# Nanobody edits against MOB-like protein phocein

The target, MOB-like protein phocein from Gnathostomata: MWRMDKTFHLCICIFRQFCLELNGLAVKLQSECHPDTCTQMTATEQWIFLCAAHKTPKECPAIDYTRHTLDGAACLLNSNKYFPSRVSIKESSVAKLGSVCRRIYRIFSHAYFHHRQIFDEYENETFLCHRFTKFVMKYNLMSKDNLIVPILEEEVQNSVSGESEA

The starting nanobody, numbered sequentially rather than by an antibody scheme: QLQLVETGGGLVKPGGSLRLSCVVSGFTVYDSWMAWVRQAPGKELEWVSSITESELAIYYEDSVKGRFTISTDNAKNTLYLQMSSLKPEDTAVYYCARIEDGRGGSLFDHWGQGTQVTVSS

Co-folded model of the target and the binder:
Amino acid sequence: MWRMDKTFHLCICIFRQFCLELNGLAVKLQSECHPDTCTQMTATEQWIFLCAAHKTPKECPAIDYTRHTLDGAACLLNSNKYFPSRVSIKESSVAKLGSVCRRIYRIFSHAYFHHRQIFDEYENETFLCHRFTKFVMKYNLMSKDNLIVPILEEEVQNSVSGESEA
Amino acid sequence: QLQLVETGGGLVKPGGSLRLSCVVSGFTVYDSWMAWVRQAPGKELEWVSSITESELAIYYEDSVKGRFTISTDNAKNTLYLQMSSLKPEDTAVYYCARIEDGRGGSLFDHWGQGTQVTVSS
Repeated sequence: MWRMDKTFHLCICIFRQFCLELNGLAVKLQSECHPDTCTQMTATEQWIFLCAAHKTPKECPAIDYTRHTLDGAACLLNSNKYFPSRVSIKESSVAKLGSVCRRIYRIFSHAYFHHRQIFDEYENETFLCHRFTKFVMKYNLMSKDNLIVPILEEEVQNSVSGESEA
Repeated sequence: QLQLVETGGGLVKPGGSLRLSCVVSGFTVYDSWMAWVRQAPGKELEWVSSITESELAIYYEDSVKGRFTISTDNAKNTLYLQMSSLKPEDTAVYYCARIEDGRGGSLFDHWGQGTQVTVSS
């Protein structure tokens, strides 16, 4: 008999590993993504993402958004309230993971559209965005419509030119 | 097409309680970054409370912290603001609003017509 708790715990373990690897991308981005030149978190030029790490929504520089989002994800995953290590995981925790994945994906979007050489070099070494994309699709954590960064096994996603929540 | 409707306002004595409701159609409240915003007569709009998608994070303005509680009911697609220990300075029109995440310029892309809260002896 298949059990949702075991599948979800595996999903969480995999997600923790992605957060660790995303710190590596964040370090690479620091060489180019500076607060005074990359003053907003964006994917395409018409979309500005707001940082949720503050009492009121804030237009953080992209590198600050990246750090705040990764720190928030780590804090959430270490919370015994939502992700206890030894007890069943609530359905609301699955929804929270999906929401975090959508915010984390913006890091890939930003790097791809605004720091393409850094993105390509890191992706060619690690396949991080490719693996993350497959992961969120496998566990139904993100809609395909929000996965706007092309991955090597697929053509450029020309049917999706950006999403309001990418 | 998108609609936010606030209810639950009224006249209440200092120390009293009210629960504001915001019934939403056209989008899912639980998947959205939502806020309560208020405007007292002759004053600027003021943030009261916000709740991010999936209730990941909840924030309050300092003057309402401990007295107001924001929450959602996904089954009814409704946002709530439970207000207690009300003070005369809480008198305002209260608006339910969606925070525009992913577009520049404006913090709020949709909000309702507001509901009046009056705290008076």

All structures and effects on binding described here came from computational prediction, with no laboratory measurement.

Trial 1. The binder received Y59→F, D101→L and G104→R. Y59 in CDR2 had hydrogen-bonded to the backbone of target A52. In CDR3, D101 had formed salt bridges with target R103 and R106, while G104 had grazed target Q46 and I48. Predicted affinity decreased sharply, so the starting design remained the parent, the best design so far. No reliable pose emerged, though the lost hydroxyl and carboxylate were plausible causes.

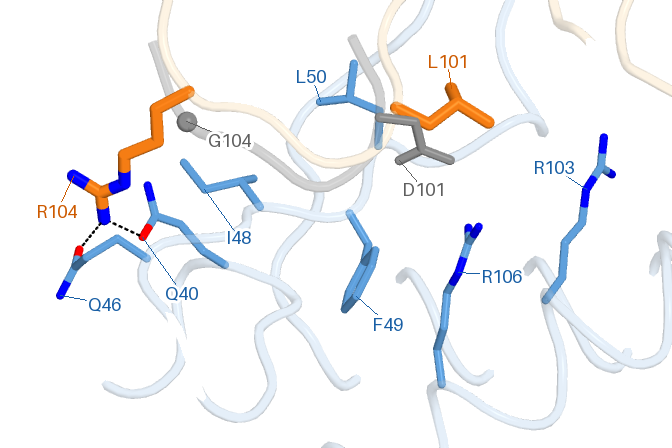
D101→L and G104→R near target I48, R103 and R106, with old side chains gray, new ones orange and target residues blue. Here and below, any dashes link polar atoms that lie close in one sampled model; the discussion ignores those that don't recur across predictions.

Trial 2. L56→E changed a CDR2 leucine lying against target L76, K96 and V100, and I99→F a CDR3 contact with target P57. The variant badly underperformed the parent in silico and could not be placed with confidence. A charge probably suited the leucine's greasy patch poorly, although the bulkier phenylalanine may have contributed.

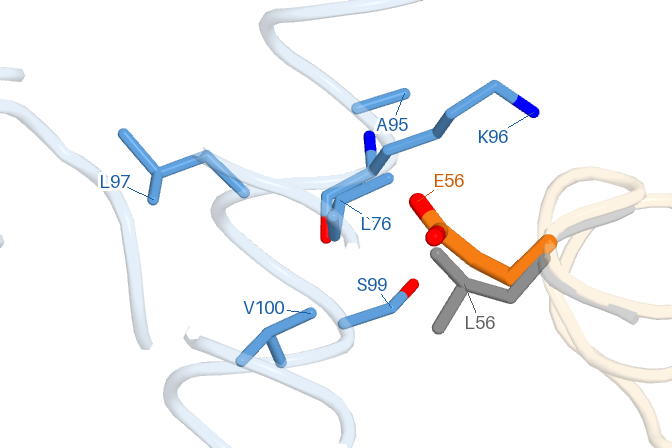
L56→E, overlaid on the parent's pose, near target L76, K96 and V100.

Trial 3. I99→V, R103→P and G105→P all fell in CDR3. I99 had touched target P57, binder R103 had skimmed target Q46 to I48, and G105 had lacked a steady partner. Predicted affinity decreased. V99 kept its contact and P103 met target W47, but D101 lost its salt bridge to target R103, perhaps because the prolines reshaped the loop.

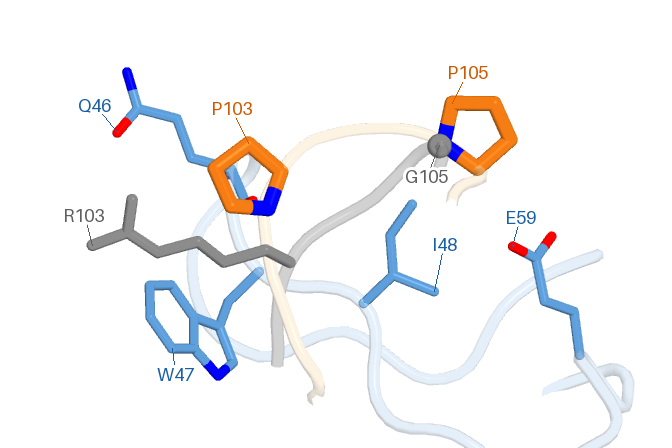
R103→P and G105→P beside target Q46, W47, I48 and E59.

Trial 4. Y30→T, Y59→F and G102→A altered a CDR1 contact with target A95 and two residues bonded to the target backbone, at A52 and I48 respectively. A large decrease in predicted affinity followed. Without a dependable pose the cause stayed uncertain, though phenylalanine again lacked the hydroxyl that Y59 had used.

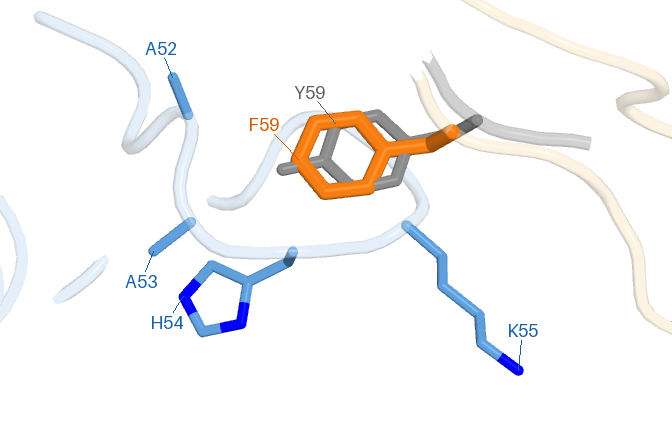
Y59→F beside target A52 to K55.

Trial 5. S54→A, E55→P and Y59→A were combined in CDR2. S54 had hydrogen-bonded to target A95, K96 and S99, the E55 backbone to target K96, and Y59 to target A52. In silico, this design underperformed by a wide margin. Its placement was unresolved; removing two hydroxyls and constraining the backbone could each have hurt.

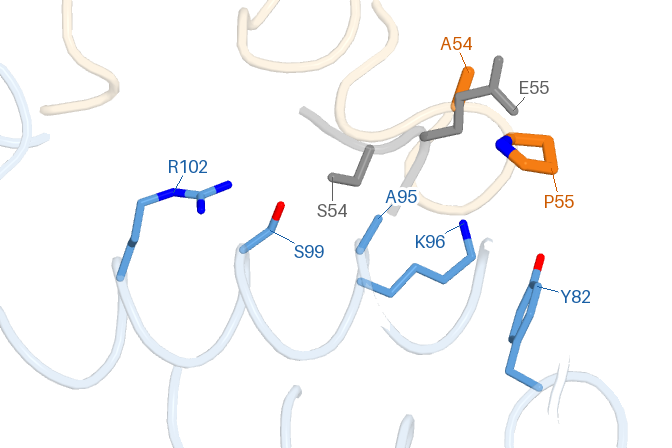
S54→A and E55→P, overlaid on the parent's pose, near target A95, K96 and S99.

Trial 6. The edits were S50→Q, G102→K and G105→K. S50 in CDR2 had only brushed target K55, G102 had shared a backbone hydrogen bond with target I48, and G105 had been free. Predicted affinity increased, and this became the parent. Q50 bonded to the backbone of target H54 and K55 and rested on P57. K102 lay against target W47 and F49, while K105 found no partner. The longer reach at 50, 102 or both apparently outweighed lost bonds to the backbone of target I48 and L50.

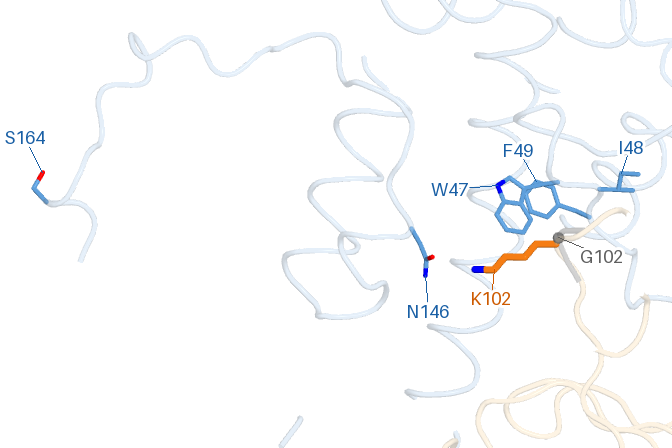
G102→K beside target W47, I48 and F49.

Trial 7. Y59→V came with E100→K and G104→A. Y59 had lain along target A52 to K55, E100 had lightly touched target W47 and L50, and G104 had made no lasting contact. Predicted affinity decreased steeply, and no trustworthy pose remained. Valine was probably too short to replace the tyrosine, but the charge reversal was also suspect.

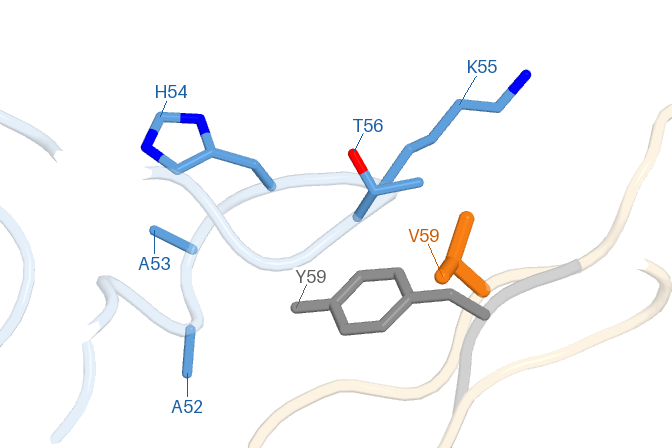
Y59→V beside target A52 to T56.

Trial 8. Y30→W, Y59→A and L107→Q spanned all three CDRs. Y30 had grazed target S92 and A95, Y59 had held target A52 to K55, and L107 had leaned on target P57. The variant greatly underperformed in silico. With its pose uncertain, loss of the Y59 ring and hydroxyl was only one plausible explanation.

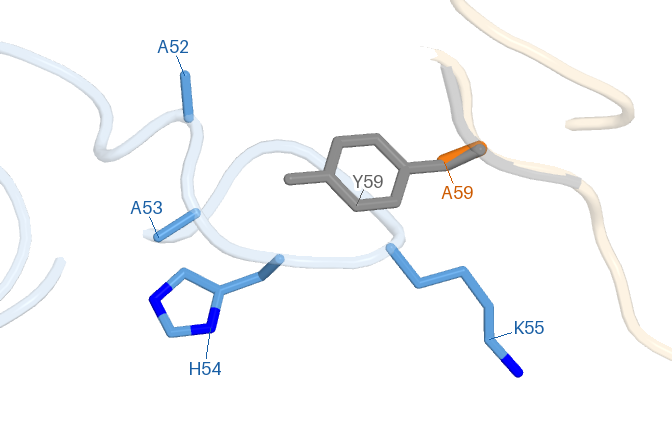
Y59→A, overlaid on the parent's pose, beside target A52 to K55.

Trial 9. D31→E changed a CDR1 residue without steady contacts, and Q50→Y the glutamine bonded to target H54 and K55. The pair outperformed the parent in silico and was carried forward. Y50 kept the bond to the target H54 backbone and spread its ring across K55, T56 and P57. Binder T52 gained a hydrogen bond to target R103, while D101 lost its salt bridge to target R106. The ring's broader packing was the likelier benefit, although the edits were not separated.

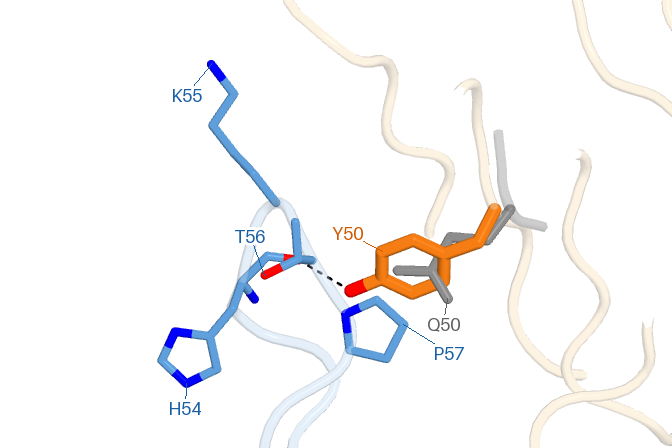
Q50→Y against target H54, K55, T56 and P57.

Trial 10. Y50→S and S54→A replaced the ring spanning target H54 to P57 and the serine bonded to target A95, K96 and S99. Predicted affinity decreased greatly. S50 scarcely reached target K55, and A54 stayed against target A95 and K96 but kept only its backbone hydrogen bond. Two separate anchors seemed to have weakened at once.

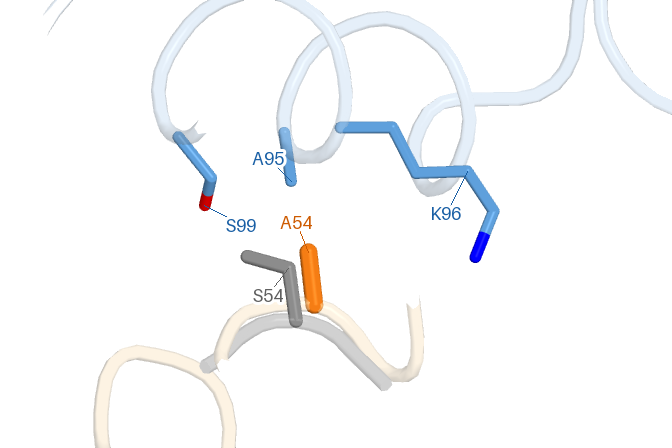
S54→A beside target A95, K96 and S99.

Trial 11. E53→D, S54→K and I99→T altered a salt bridge to target R103, the hydrogen bonds around target S99 and a contact with target P57. The design underperformed heavily in silico and gave no convincing pose. Lysine may have been too large for the serine's place against the target helix.

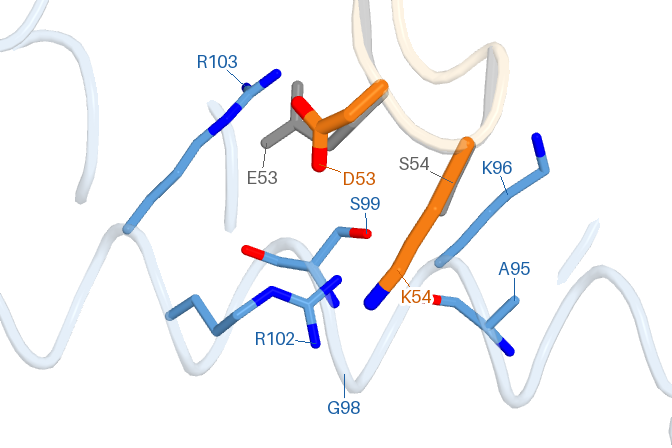
S54→K and E53→D, overlaid on the parent's pose, near target K96, S99 and R103.

Trial 12. E53→N, Y59→Q and R103→V were made together. E53 had paired with target R103, Y59 had bonded to target A52, and the binder's own R103 had hydrogen-bonded to target Q40 and E45. Predicted affinity decreased markedly. No reliable complex was available to distinguish the cost of two lost charges from that of the lost ring.

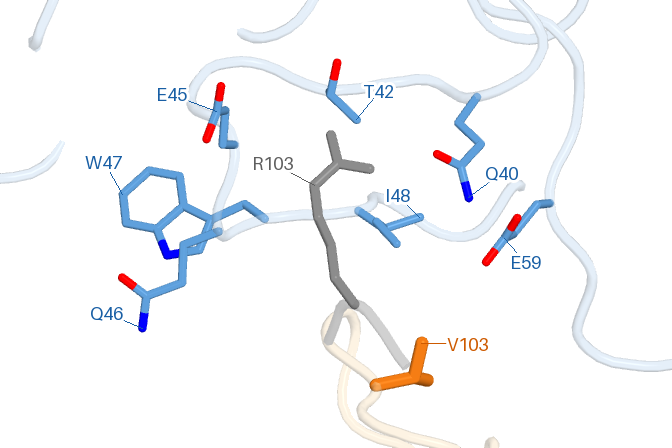
Binder R103→V, overlaid on the parent's pose, near target Q40, E45 and I48.

Trial 13. The edits were Y50→F, L56→V and K102→L. Y50 had bonded to target H54, L56 had nestled among target L76, K96, S99, V100 and R103, and K102 had only skimmed target Q46 and I48. In silico the variant underperformed severely. F50 still touched target T56 and P57 but made no hydrogen bond, and V56 no longer reached target L76, S99 or V100. Either loss could have accounted for the result.

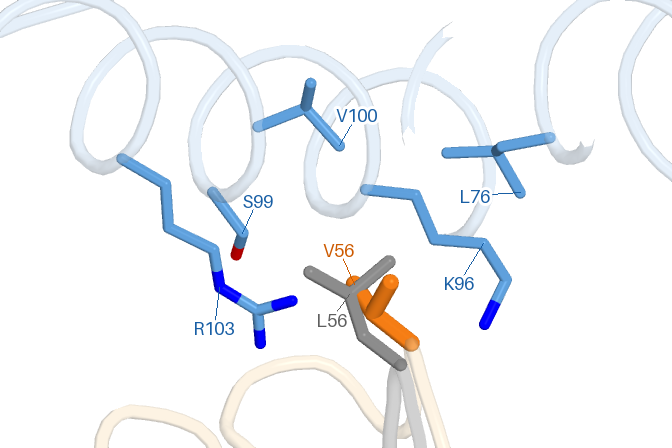
L56→V among target L76, K96, V100 and R103.

Trial 14. K105→T, S106→P and L107→P changed a CDR3 stretch in which only L107 had a steady partner, target L50. Predicted affinity increased, making this the parent. None of the new residues held the target, yet D101 and K102 gained backbone-to-backbone hydrogen bonds with target L50 and I48, and D101 no longer sat near the like charge of target E59. S54 lost its bond to target A95. The prolines may have stiffened the loop in a shape suited to backbone pairing.

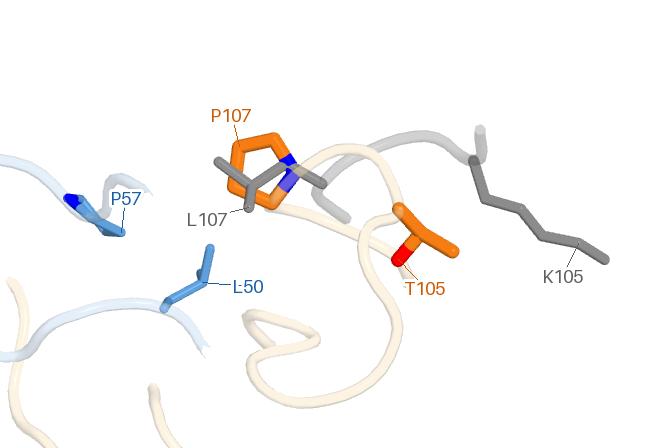
L107→P and K105→T with target L50 and P57.

Trial 15. W33→Y changed a CDR1 ring resting on target L50 and A52, and S54→T the serine bonded to target K96 and S99. The result was a steep decrease in predicted affinity, with no credible pose. The smaller ring may have covered too little, or threonine's methyl group may have crowded the helix.

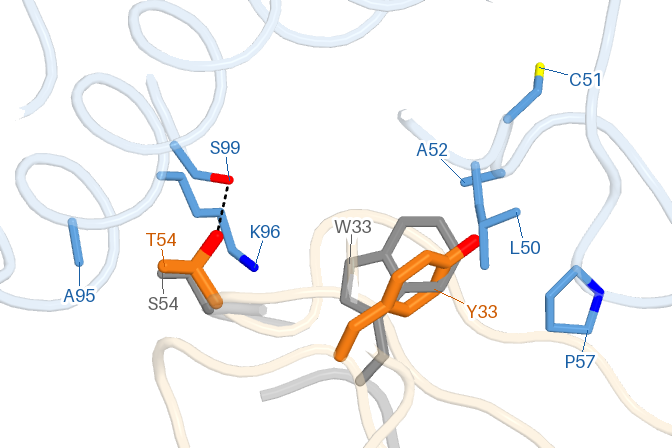
S54→T and W33→Y near target L50, A52, K96 and S99.

Trial 16. D101→P, R103→H and G104→P replaced binder residues paired with the target backbone, the first at L50 and the others at I48. This variant substantially underperformed the parent in silico. P101 and H103 retained their bonds, but P104 and the unedited K102 lost theirs to target I48. Proline, rigid and lacking an amide hydrogen, probably could not stand in for G104.

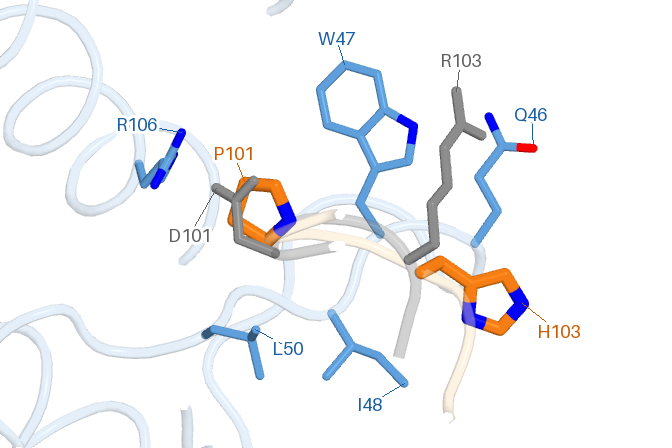
Binder D101→P and R103→H near target W47, I48 and L50.

Trial 17. E53→D and S54→A came with P106→D. E53 had paired with target R103, S54 had bonded to target S99, and P106 had lacked a steady contact. Predicted affinity decreased sharply. D53 formed salt bridges with target R102 and R103, but A54 lost the bond to target S99, L56 packed less widely, and D101 lost its backbone bond to target L50. Extra charge pairing apparently could not offset these losses.

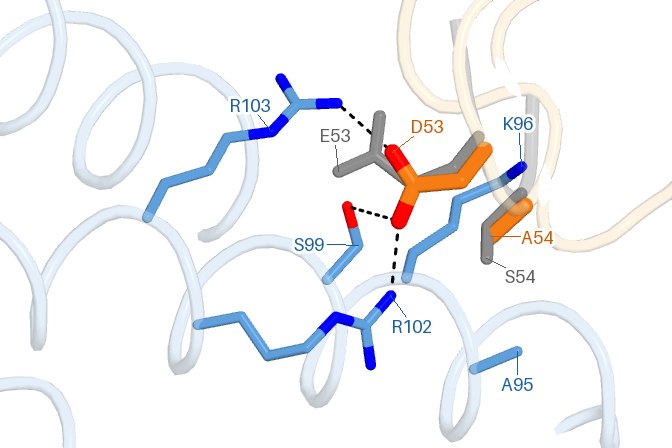
S54→A and E53→D beside target S99, R102 and R103.

Trial 18. Y50→S, K102→G and R103→P replaced the ring on target H54 to P57 and two residues that had touched target W47 and paired with the I48 backbone. The design underperformed by a large margin in silico. S50 made only a bond to the target K55 backbone; G102 kept its bond to target I48, but P103 did not. Reduced packing and backbone pairing probably both contributed.

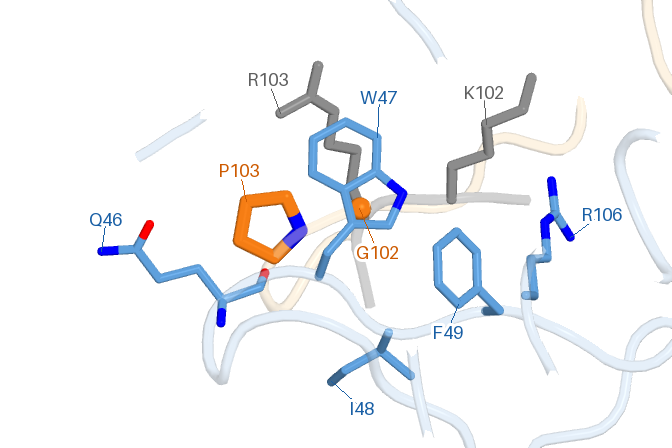
Binder K102→G and R103→P near target W47, I48 and F49.

The best design came from trial 14 and far outperformed the start in silico, carrying D31→E, S50→Y, G102→K, G105→T, S106→P and L107→P: QLQLVETGGGLVKPGGSLRLSCVVSGFTVYESWMAWVRQAPGKELEWVSYITESELAIYYEDSVKGRFTISTDNAKNTLYLQMSSLKPEDTAVYYCARIEDKRGTPPFDHWGQGTQVTVSS

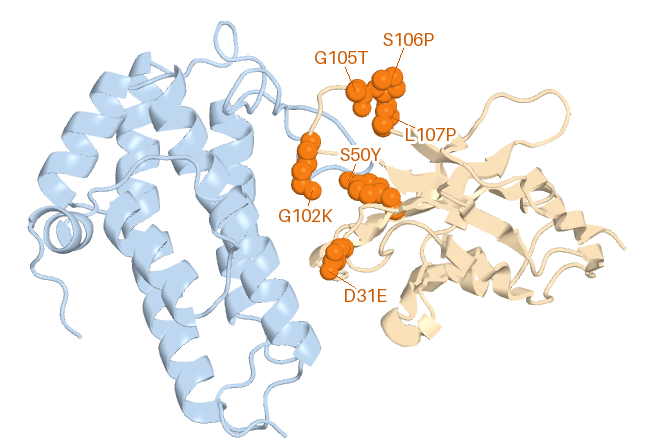
The final complex, with the target pale blue, the binder pale orange and side chains that differ from the start as orange spheres.

The predictions favored a binder whose CDR2 gripped two target surfaces. Along the target's A52 to P57 loop, they preferred tyrosines at binder 50 and 59, each offering a ring for packing and a hydroxyl for the backbone, supported by binder W33, W47, D62 and I99. Against the target helices, they preferred a small hydroxyl side chain at binder 54, a full-length leucine at 56 and a glutamate at 53 facing target R103. In CDR3, they favored backbone pairing of residues 101 to 104 with target I48 and L50, with glycine at 104 and prolines at 106 and 107.

The changes to avoid, on these predictions, were replacing binder Y59 or S54, stripping the ring or hydroxyl from Y50, shortening or charging L56, and placing proline within the pairing stretch. Because every trial combined edits, each of these preferences remained an inference.